# Side-chain changes in a minibinder against an AsnC family regulator

The target is a bacterial AsnC family transcriptional regulator.

Target sequence: MKREFQSTFDDRQAMNENLDENRNPSASSLDDMDRSILTELIKDSRITYSDLSSLVGLSRISVKERVSAMQQSGVIEKFTIQIPAKYLGKPLPVFFEIQVSPDSIQKTAEELSENPDITIVYQMTGMNCLHVHGFFTDVNDVSTFINSFLPNLSGIQAVNTQFLLKRYKAERSMMV

Starting minibinder: GVEEAMRNFEEVYRLLQERPDDEEVIRRAERALQGLINAIIYVPQGPEKAGMSPEEAEKTLEELREMFKKLLEALMAQQ

Modelled complex:
């Protein structure tokens, strides 16, 4: 499946006006009410539509329609929870910088993304390198990942491993 | 190598116990931790390349893992 699902299924705004999907969206594509809804959902995504409607000054139906539209358009990517990895028995946070041959980097990144111990995979500019974060039970599991899991992937050329000592900030969403 | 990683651990772990707030000692400890993980990764890749029998490699890995655990715990206690 292509990652650009929004461009192939068109922005809902483009459907309204037969707008070209190459249109560069502006900050005004989210109105003030949408931004107010997102602000409250970032604080507490379990908020009821009743309470949300009271806070933003819209009818419950209007809030539901806006939230639904933002889910369909991809503005709201997903509703989920965050669980600190130590509570899953994986207290050891590790950063990997993995150099992968150009022919293999996309396939290898996709395979890494399927590993449940891996939480972040980015392809970096320049050096055909993947920026990877994961959580492990102990250093033996890290060694097994490097010595047993990674070699089964295509094109692994080098692995640099660093341990994360202190988390000062790690936010998945920007503030609205 | 493995012997260097073990020697660096022994020296820096002692220094860290004596001077836990010394930034130079802390940076040395962080480098020693990296040396230990590199050794832990390297030995299983080929004990013969490291000059070890399989039995020697397993014993060495147990020692390296314990050193890693001790050093990591000491570094995290400074946080």
């Amino acid at each position: 499946m292509k990652r650009e699902f929004q461009s192939t299924f068109d922005d809902r705004q483009a459907m309204n006006e037969n707008l070209d999907e190459n249109r560069n969206p502006s900050a005004s594509s989210l109105d003030d009410m949408d931004r107010s809804i997102l602000t409250e959902l970032i604080k507490d995504s379990r908020i009821t539509y009743s309470d949300l409607s009271s806070l933003v000054g819209l009818s419950r139906i209007s809030v539901k329609e806006r939230v639904s539209a933002m889910q369909q358009s991809g503005v709201i990517e997903k509703f989920t929870i965050q669980i600190p990895a130590k509570y899953l028995g994986k207290p050891l946070p590790v950063f990997f910088e993995i150099q992968v041959s150009p022919d293999s980097i996309q396939k290898t990144a996709e395979e890494l993304s399927e590993n449940p111990d891996i939480t972040i995979v980015y392809q970096m500019t320049g050096m055909n390198c993947l920026h990877v974060h994961g959580f492990f039970t102990d250093v033996n599991d890290v060694s097994t990942f490097i010595n047993s899991f990674l070699p089964n992937l295509s094109g692994i050329q080098a692995v640099n491993t660093q341990f994360l000592l202190k988390r000062y900030k790690a936010e998945r969403s920007m503030m609205v | 190598g493995v012997e260097e990683a073990m020697r660096n651990f022994e020296e820096v772990y002692r220094l860290l116990q004596e001077r836990p707030d010394d930034e130079e000692v802390i940076r040395r400890a962080e480098r020693a931790l990296q040396g230990l993980i590199n050794a832990i990764i390297y030995v299983p890749q080929g004990p013969e390349k490291a000059g070890m029998s399989p039995e020697e490699a397993e014993k060495t890995l147990e020692e390296l893992r314990e050193m890693f655990k001790k050093l990591l715990e000491a570094l995290m206690a400074q946080q």

All structures here were predicted, and every shift in binding was computed from them rather than measured.

## Helix 2 and its neighbours on helix 3

Step 1 made Q34M/I41A in the starting design, the initial reference, and predicted binding was reduced. On binder helix 2, Q34 had hydrogen-bonded to the backbone of target T161, while I41 lay against target I146. Methionine cannot replace that hydrogen bond and alanine offers little packing surface, so either change could have been responsible. The variant could not be placed reliably on the target.

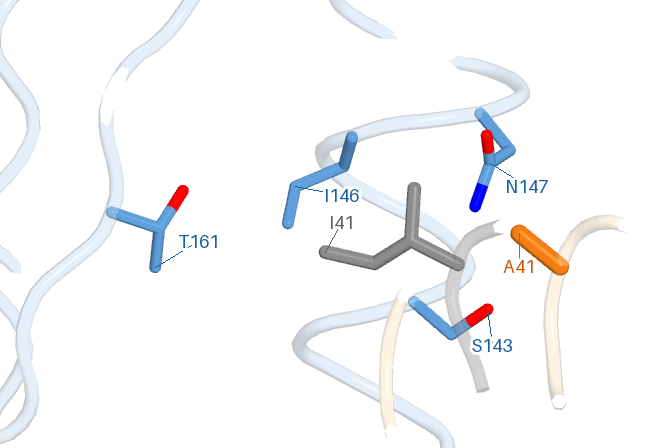
I41A beside target S143, I146, N147 and T161, with the old side chain gray, the new one orange and target residues blue. Only one of the repeated predictions is pictured each time, with dashes for its possible hydrogen bonds; a bond that most other predictions lack is treated as absent in the text.

In step 2, I40L/I41V lowered predicted affinity. Binder I40 had touched target V139, and the backbones of I40 and I41 had hydrogen-bonded to target S143 and N147, respectively. Both replacements remained hydrophobic, which suggests that shape mattered, but there was no dependable complex to inspect.

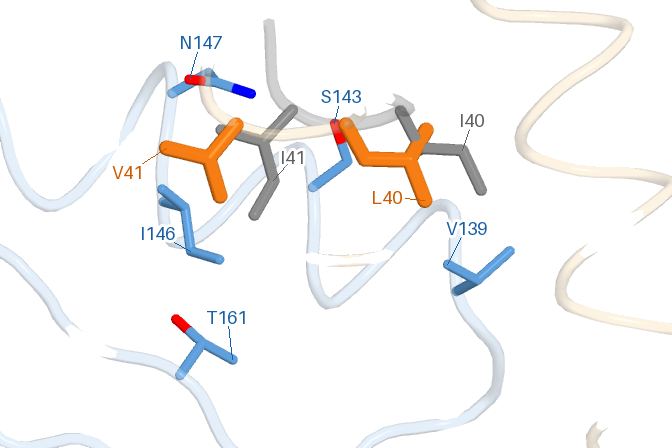
I40L/I41V with target V139, S143, I146, N147 and T161.

Step 3, P44K, gave a predicted loss. The binder's proline had only grazed target S143 and N147. Lysine replaced a rigid ring with a long, charged chain, though its position at the interface stayed uncertain.

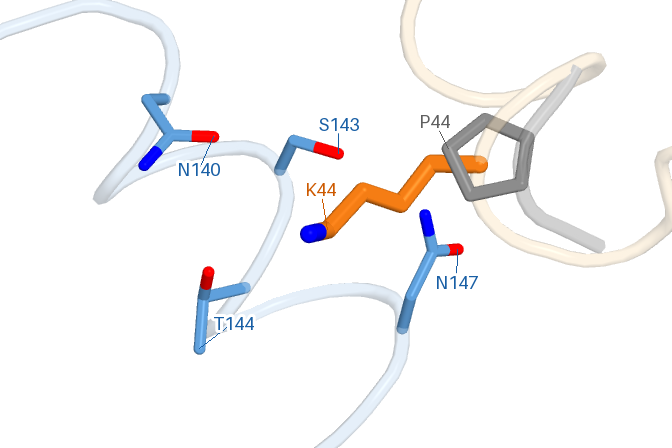
P44K laid onto the reference pose, near target N140, S143, T144 and N147.

With E30L/F68L in step 4, computed binding went down. Binder E30 had rested on target L165, and F68, on helix 3, against target V139 and F163. Leucine may cover that hydrophobic pair less well than an aromatic ring, but the binding mode was unresolved and neither change was tested alone.

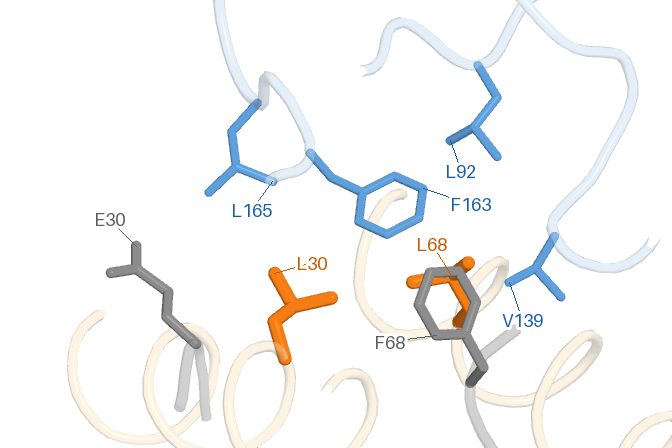
E30L/F68L overlaid on the reference pose, with target L92, V139, F163 and L165.

Step 5 tried Q45H, and predicted affinity fell. Binder Q45 had hydrogen-bonded to target N147. Histidine can form such bonds too, but its stiffer ring may not reproduce the geometry. The modelled complex was too uncertain to check.

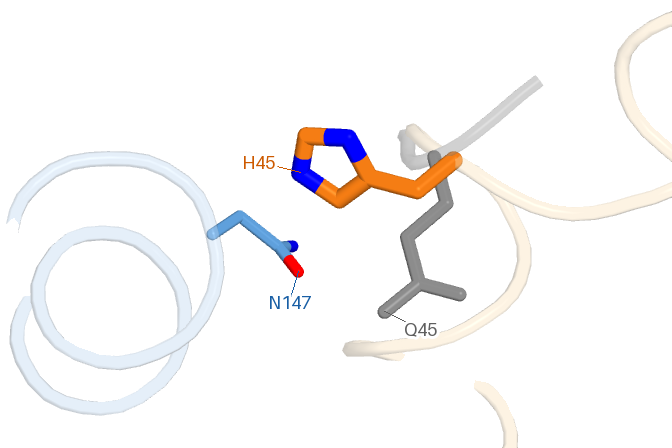
Q45H laid onto the reference pose beside target N147.

Q45S, in step 6, was also expected to reduce affinity. Serine is polar but much shorter, and may not have reached target N147. Again no trustworthy placement emerged, so a preference for glutamine's reach in this background is only an inference.

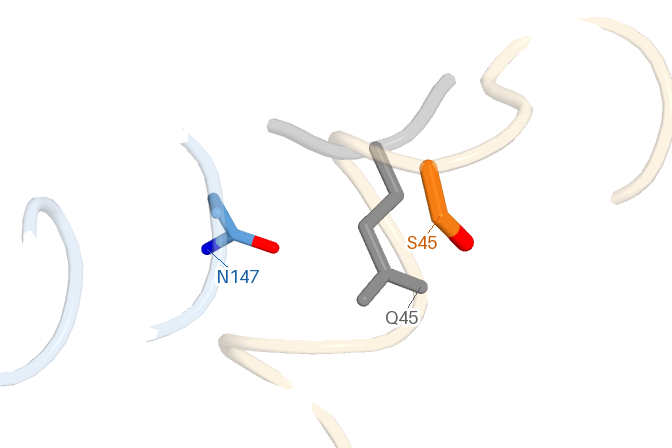
Q45S beside target N147.

Step 7 introduced P44L, which reduced predicted binding and left the binder's placement unclear. Since charged and hydrophobic replacements had both lost, added bulk or altered backbone geometry was a plausible cause. Proline's faint contacts with target S143 and N147 did not explain it.

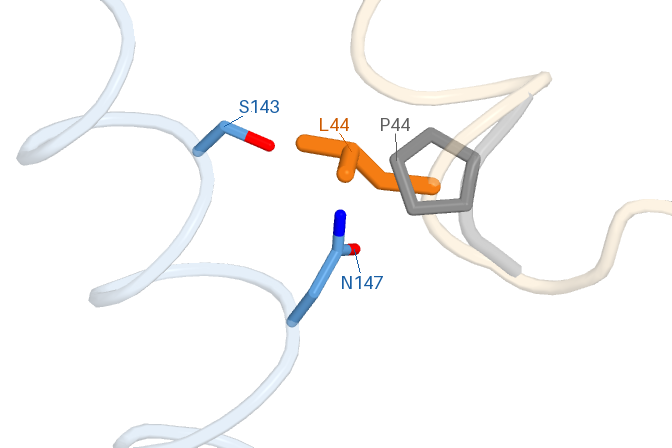
P44L overlaid on the reference pose, near target S143 and N147.

Step 8 combined I40Q/F68L, for another predicted loss. Both original binder residues had pressed against target V139. A polar amide and a smaller hydrophobe would probably shield that valine less well, although no reliable structure showed this. The starting design remained the reference.

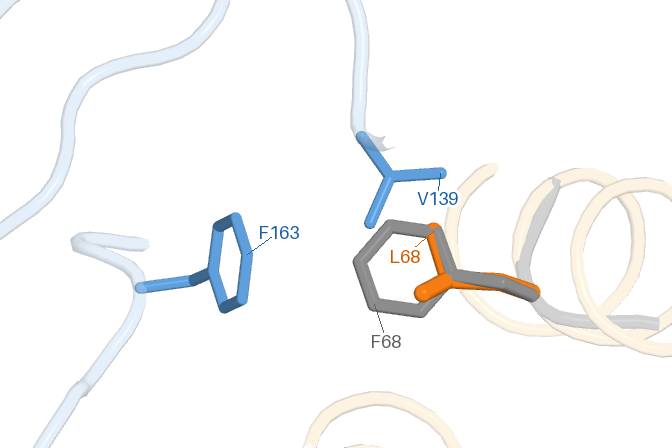
F68L laid onto the reference pose, with target V139 and F163.

## Helix 3 and the tail beside target L165

In step 9, R65M/Q79A improved predicted binding and became the reference. Binder R65 had hydrogen-bonded to target N140, whereas M65 packed against both V139 and N140. At the binder's tail, Q79 had brushed target K166, and A79 settled on L165. Both changes put nonpolar groups against hydrophobic target residues, which may explain the gain.

Elsewhere, binder M76 gained contact with target L165 and binder I41 with target S143. Binder E30 stopped packing against L165, and Q34 lost its hydrogen bond to target T161.

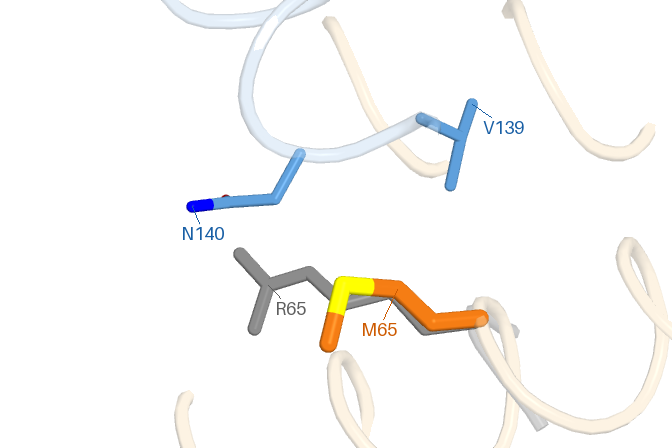
R65M with target V139 and N140.

Step 10 added E30W/L75V, and computed binding went down. Both binder positions had been at the fringe of target L165. Tryptophan might have crowded that edge, or valine, a poorer helix former than leucine, might have unsettled helix 3. Without a credible pose, the cause stayed open.

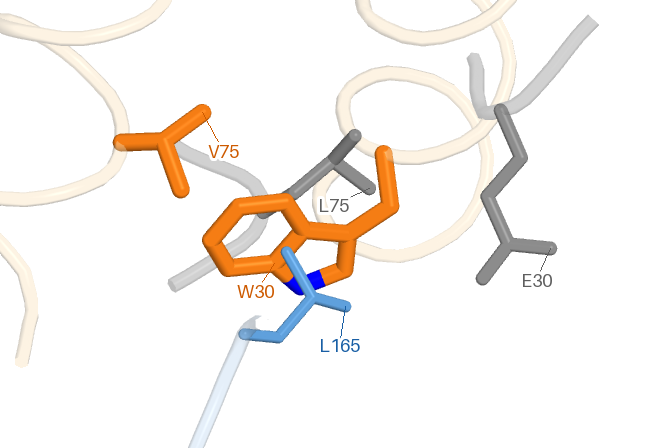
E30W/L75V around target L165.

E30R/F68Y, in step 11, produced a large predicted loss. It reversed the charge at binder position 30 and added a hydroxyl to the ring lying on target V139 and F163. Burying a hydroxyl without a partner is costly, but the complex was not predicted with confidence and the arginine may have contributed.

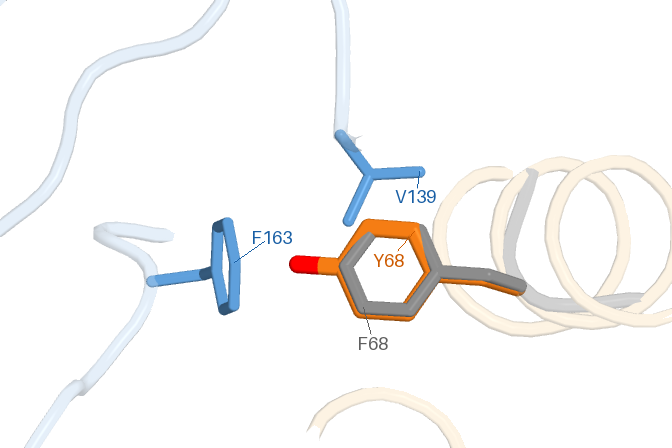
F68Y overlaid on the reference pose, with target V139 and F163.

## Along the target's helix and strand

Step 12 tested I41V alone, and predicted affinity rose, so valine was carried forward. Like isoleucine, binder V41 packed against target S143 and I146 and made a backbone hydrogen bond to N147, so the contacts did not explain the gain. The result casts suspicion on I40L in step 2, although the background had changed since then.

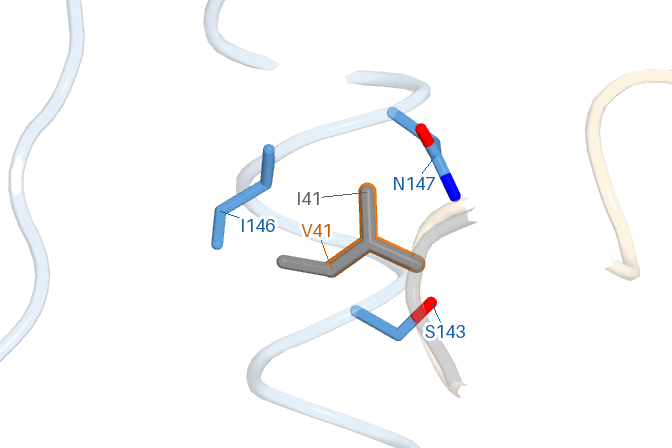
I41V with target S143, I146 and N147.

Step 13 made M76V/A79Q, and predicted binding was sharply reduced. Binder M76 and A79 had both leaned on target L165. The shorter V76 made no lasting target contact, and Q79 merely skimmed target K166. Binder V41 also lost its contact with target S143.

Binder E30 returned to L165, and Q34 regained its bond to target T161 and touched Q162, but these did not compensate. Covering L165 from the end of helix 3 and the tail therefore seemed the better arrangement.

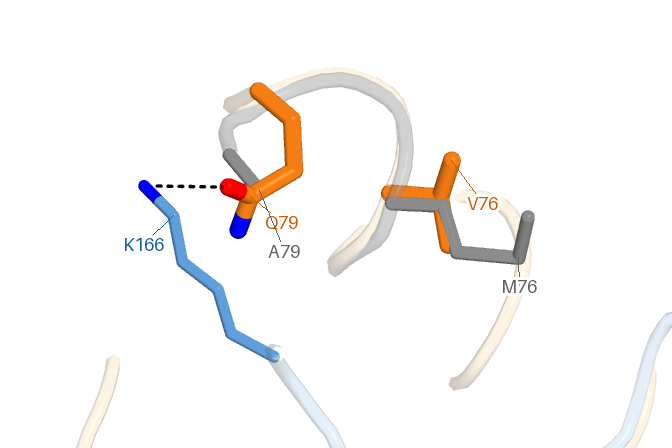
M76V/A79Q near target K166, with the old binder laid onto the new pose.

I37F/K69E brought a predicted gain in step 14 and became the reference. Binder I37 had by then been packing only against target F163, while F37 reached V139, V142, I146, T161 and F163, bridging the target's helix and strand. Binder K69 had had no stable contact, and E69 only just reached target D138. The ring filling a hydrophobic groove is the likelier explanation, though it was not tested separately.

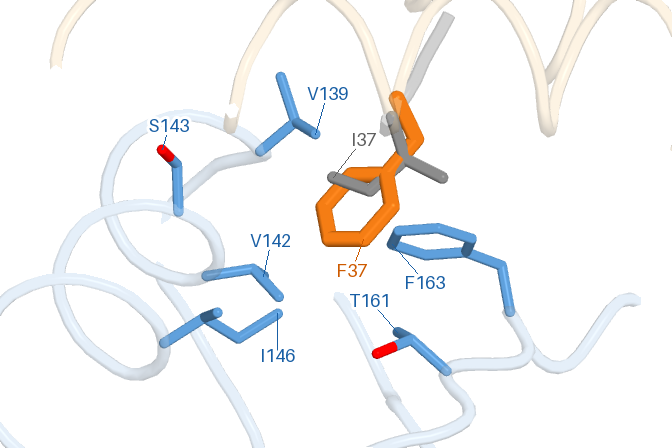
I37F among target V139, V142, S143, I146, T161 and F163.

With P44G/M76R in step 15, computed binding went up, and both changes were kept. Binder R76 retained methionine's packing against target L165 and added a hydrogen bond to the backbone of L164. Arginine may suit this site because it has a nonpolar stem and a hydrogen-donating tip.

Binder G44, like proline, hardly met target S143 and N147, and its share of the gain is unknown. Binder Q45 lost its bond to N147, so that bond appeared dispensable in this background.

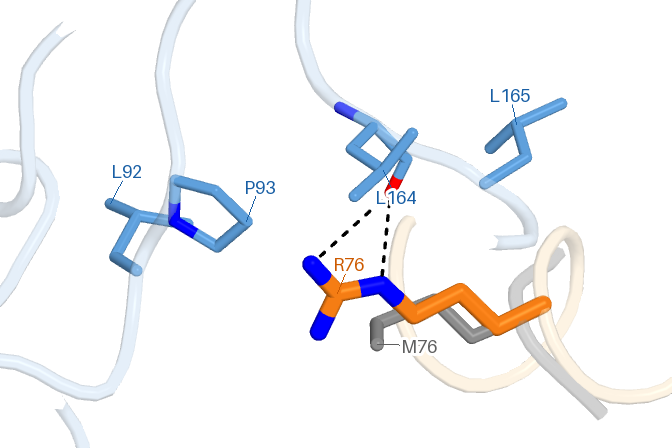
M76R with target L92, P93, L164 and L165.

## The patch at target V139 and F163

In step 16, G44E/F68H made predicted affinity fall steeply. Binder E44 formed hydrogen bonds to target S143 and T144, Q45 regained its bond to target N147, and L33 reached target F163. Binder H68 still lay against target V139 and F163. A polar ring on that hydrophobic patch may have outweighed the additions, or position 44 may again have tolerated a larger side chain poorly.

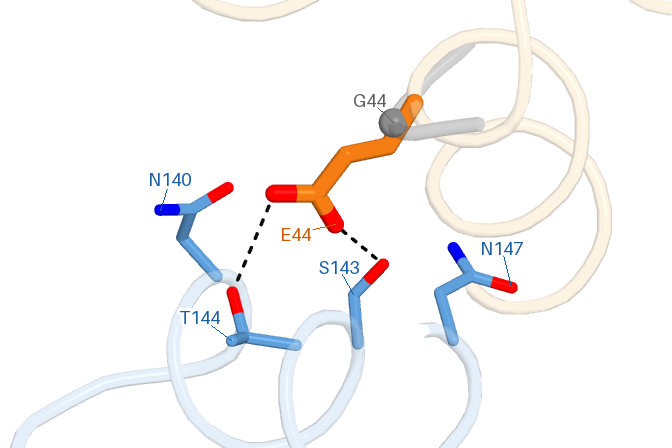
G44E with target N140, S143, T144 and N147.

Step 17, F68G alone, was expected to reduce affinity greatly. Glycine kept no consistent contact with the target. Binder I40 and M65 also came away from target V139, and R76 lost its bond to target L164. New contacts from binder L33 to target F163, and from F37 to target S143 and I146, did not make up for this. The F68 ring probably helped seat its neighbours, though glycine may also have weakened helix 3.

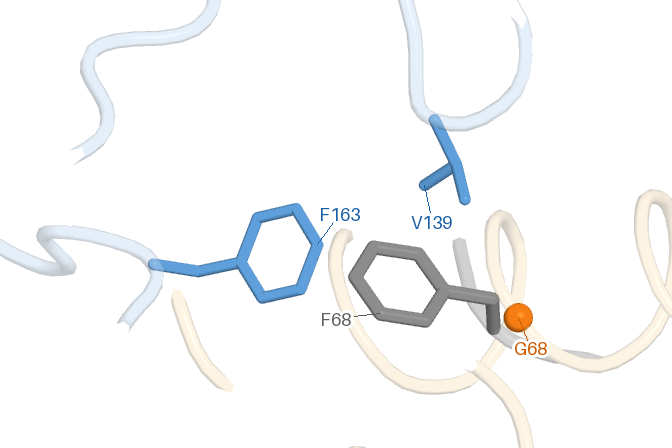
F68G with target V139 and F163.

## What the target wants from a binder

The best design came from step 15. It carried I37F/V41 in helix 2 (the changes I37F and I41V), along with P44G, R65M, K69E, M76R and Q79A, and its predicted binding was greatly improved over the start, with a confidently modelled interface.

Final sequence: GVEEAMRNFEEVYRLLQERPDDEEVIRRAERALQGLFNAIVYVGQGPEKAGMSPEEAEKTLEELMEMFEKLLEALRAQA

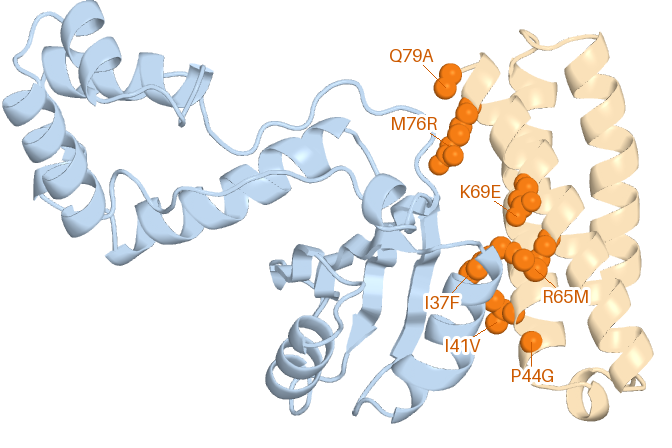
The final complex, with the target pale blue, the binder pale orange and side chains that differ from the start as orange spheres.

The predictions favor a hydrophobic centre over target V139 and F163, with phenylalanines at binder positions 37 and 68, supported by I40 and M65. Beside it, they prefer valine at binder position 41, against target S143 and with its backbone bonded to N147. At the other edge, they favor covering target L165 with binder R76 and a small A79, the arginine also bonding to the target's L164 backbone.

They argue against removing the F68 ring. Designs with leucine or a more polar ring there also lost, as did the one that withdrew positions 76 and 79 from L165, although these all involved paired changes. Binder position 44 fared best as glycine or proline, and extra hydrogen bonds around the rim were no guarantee of a predicted gain.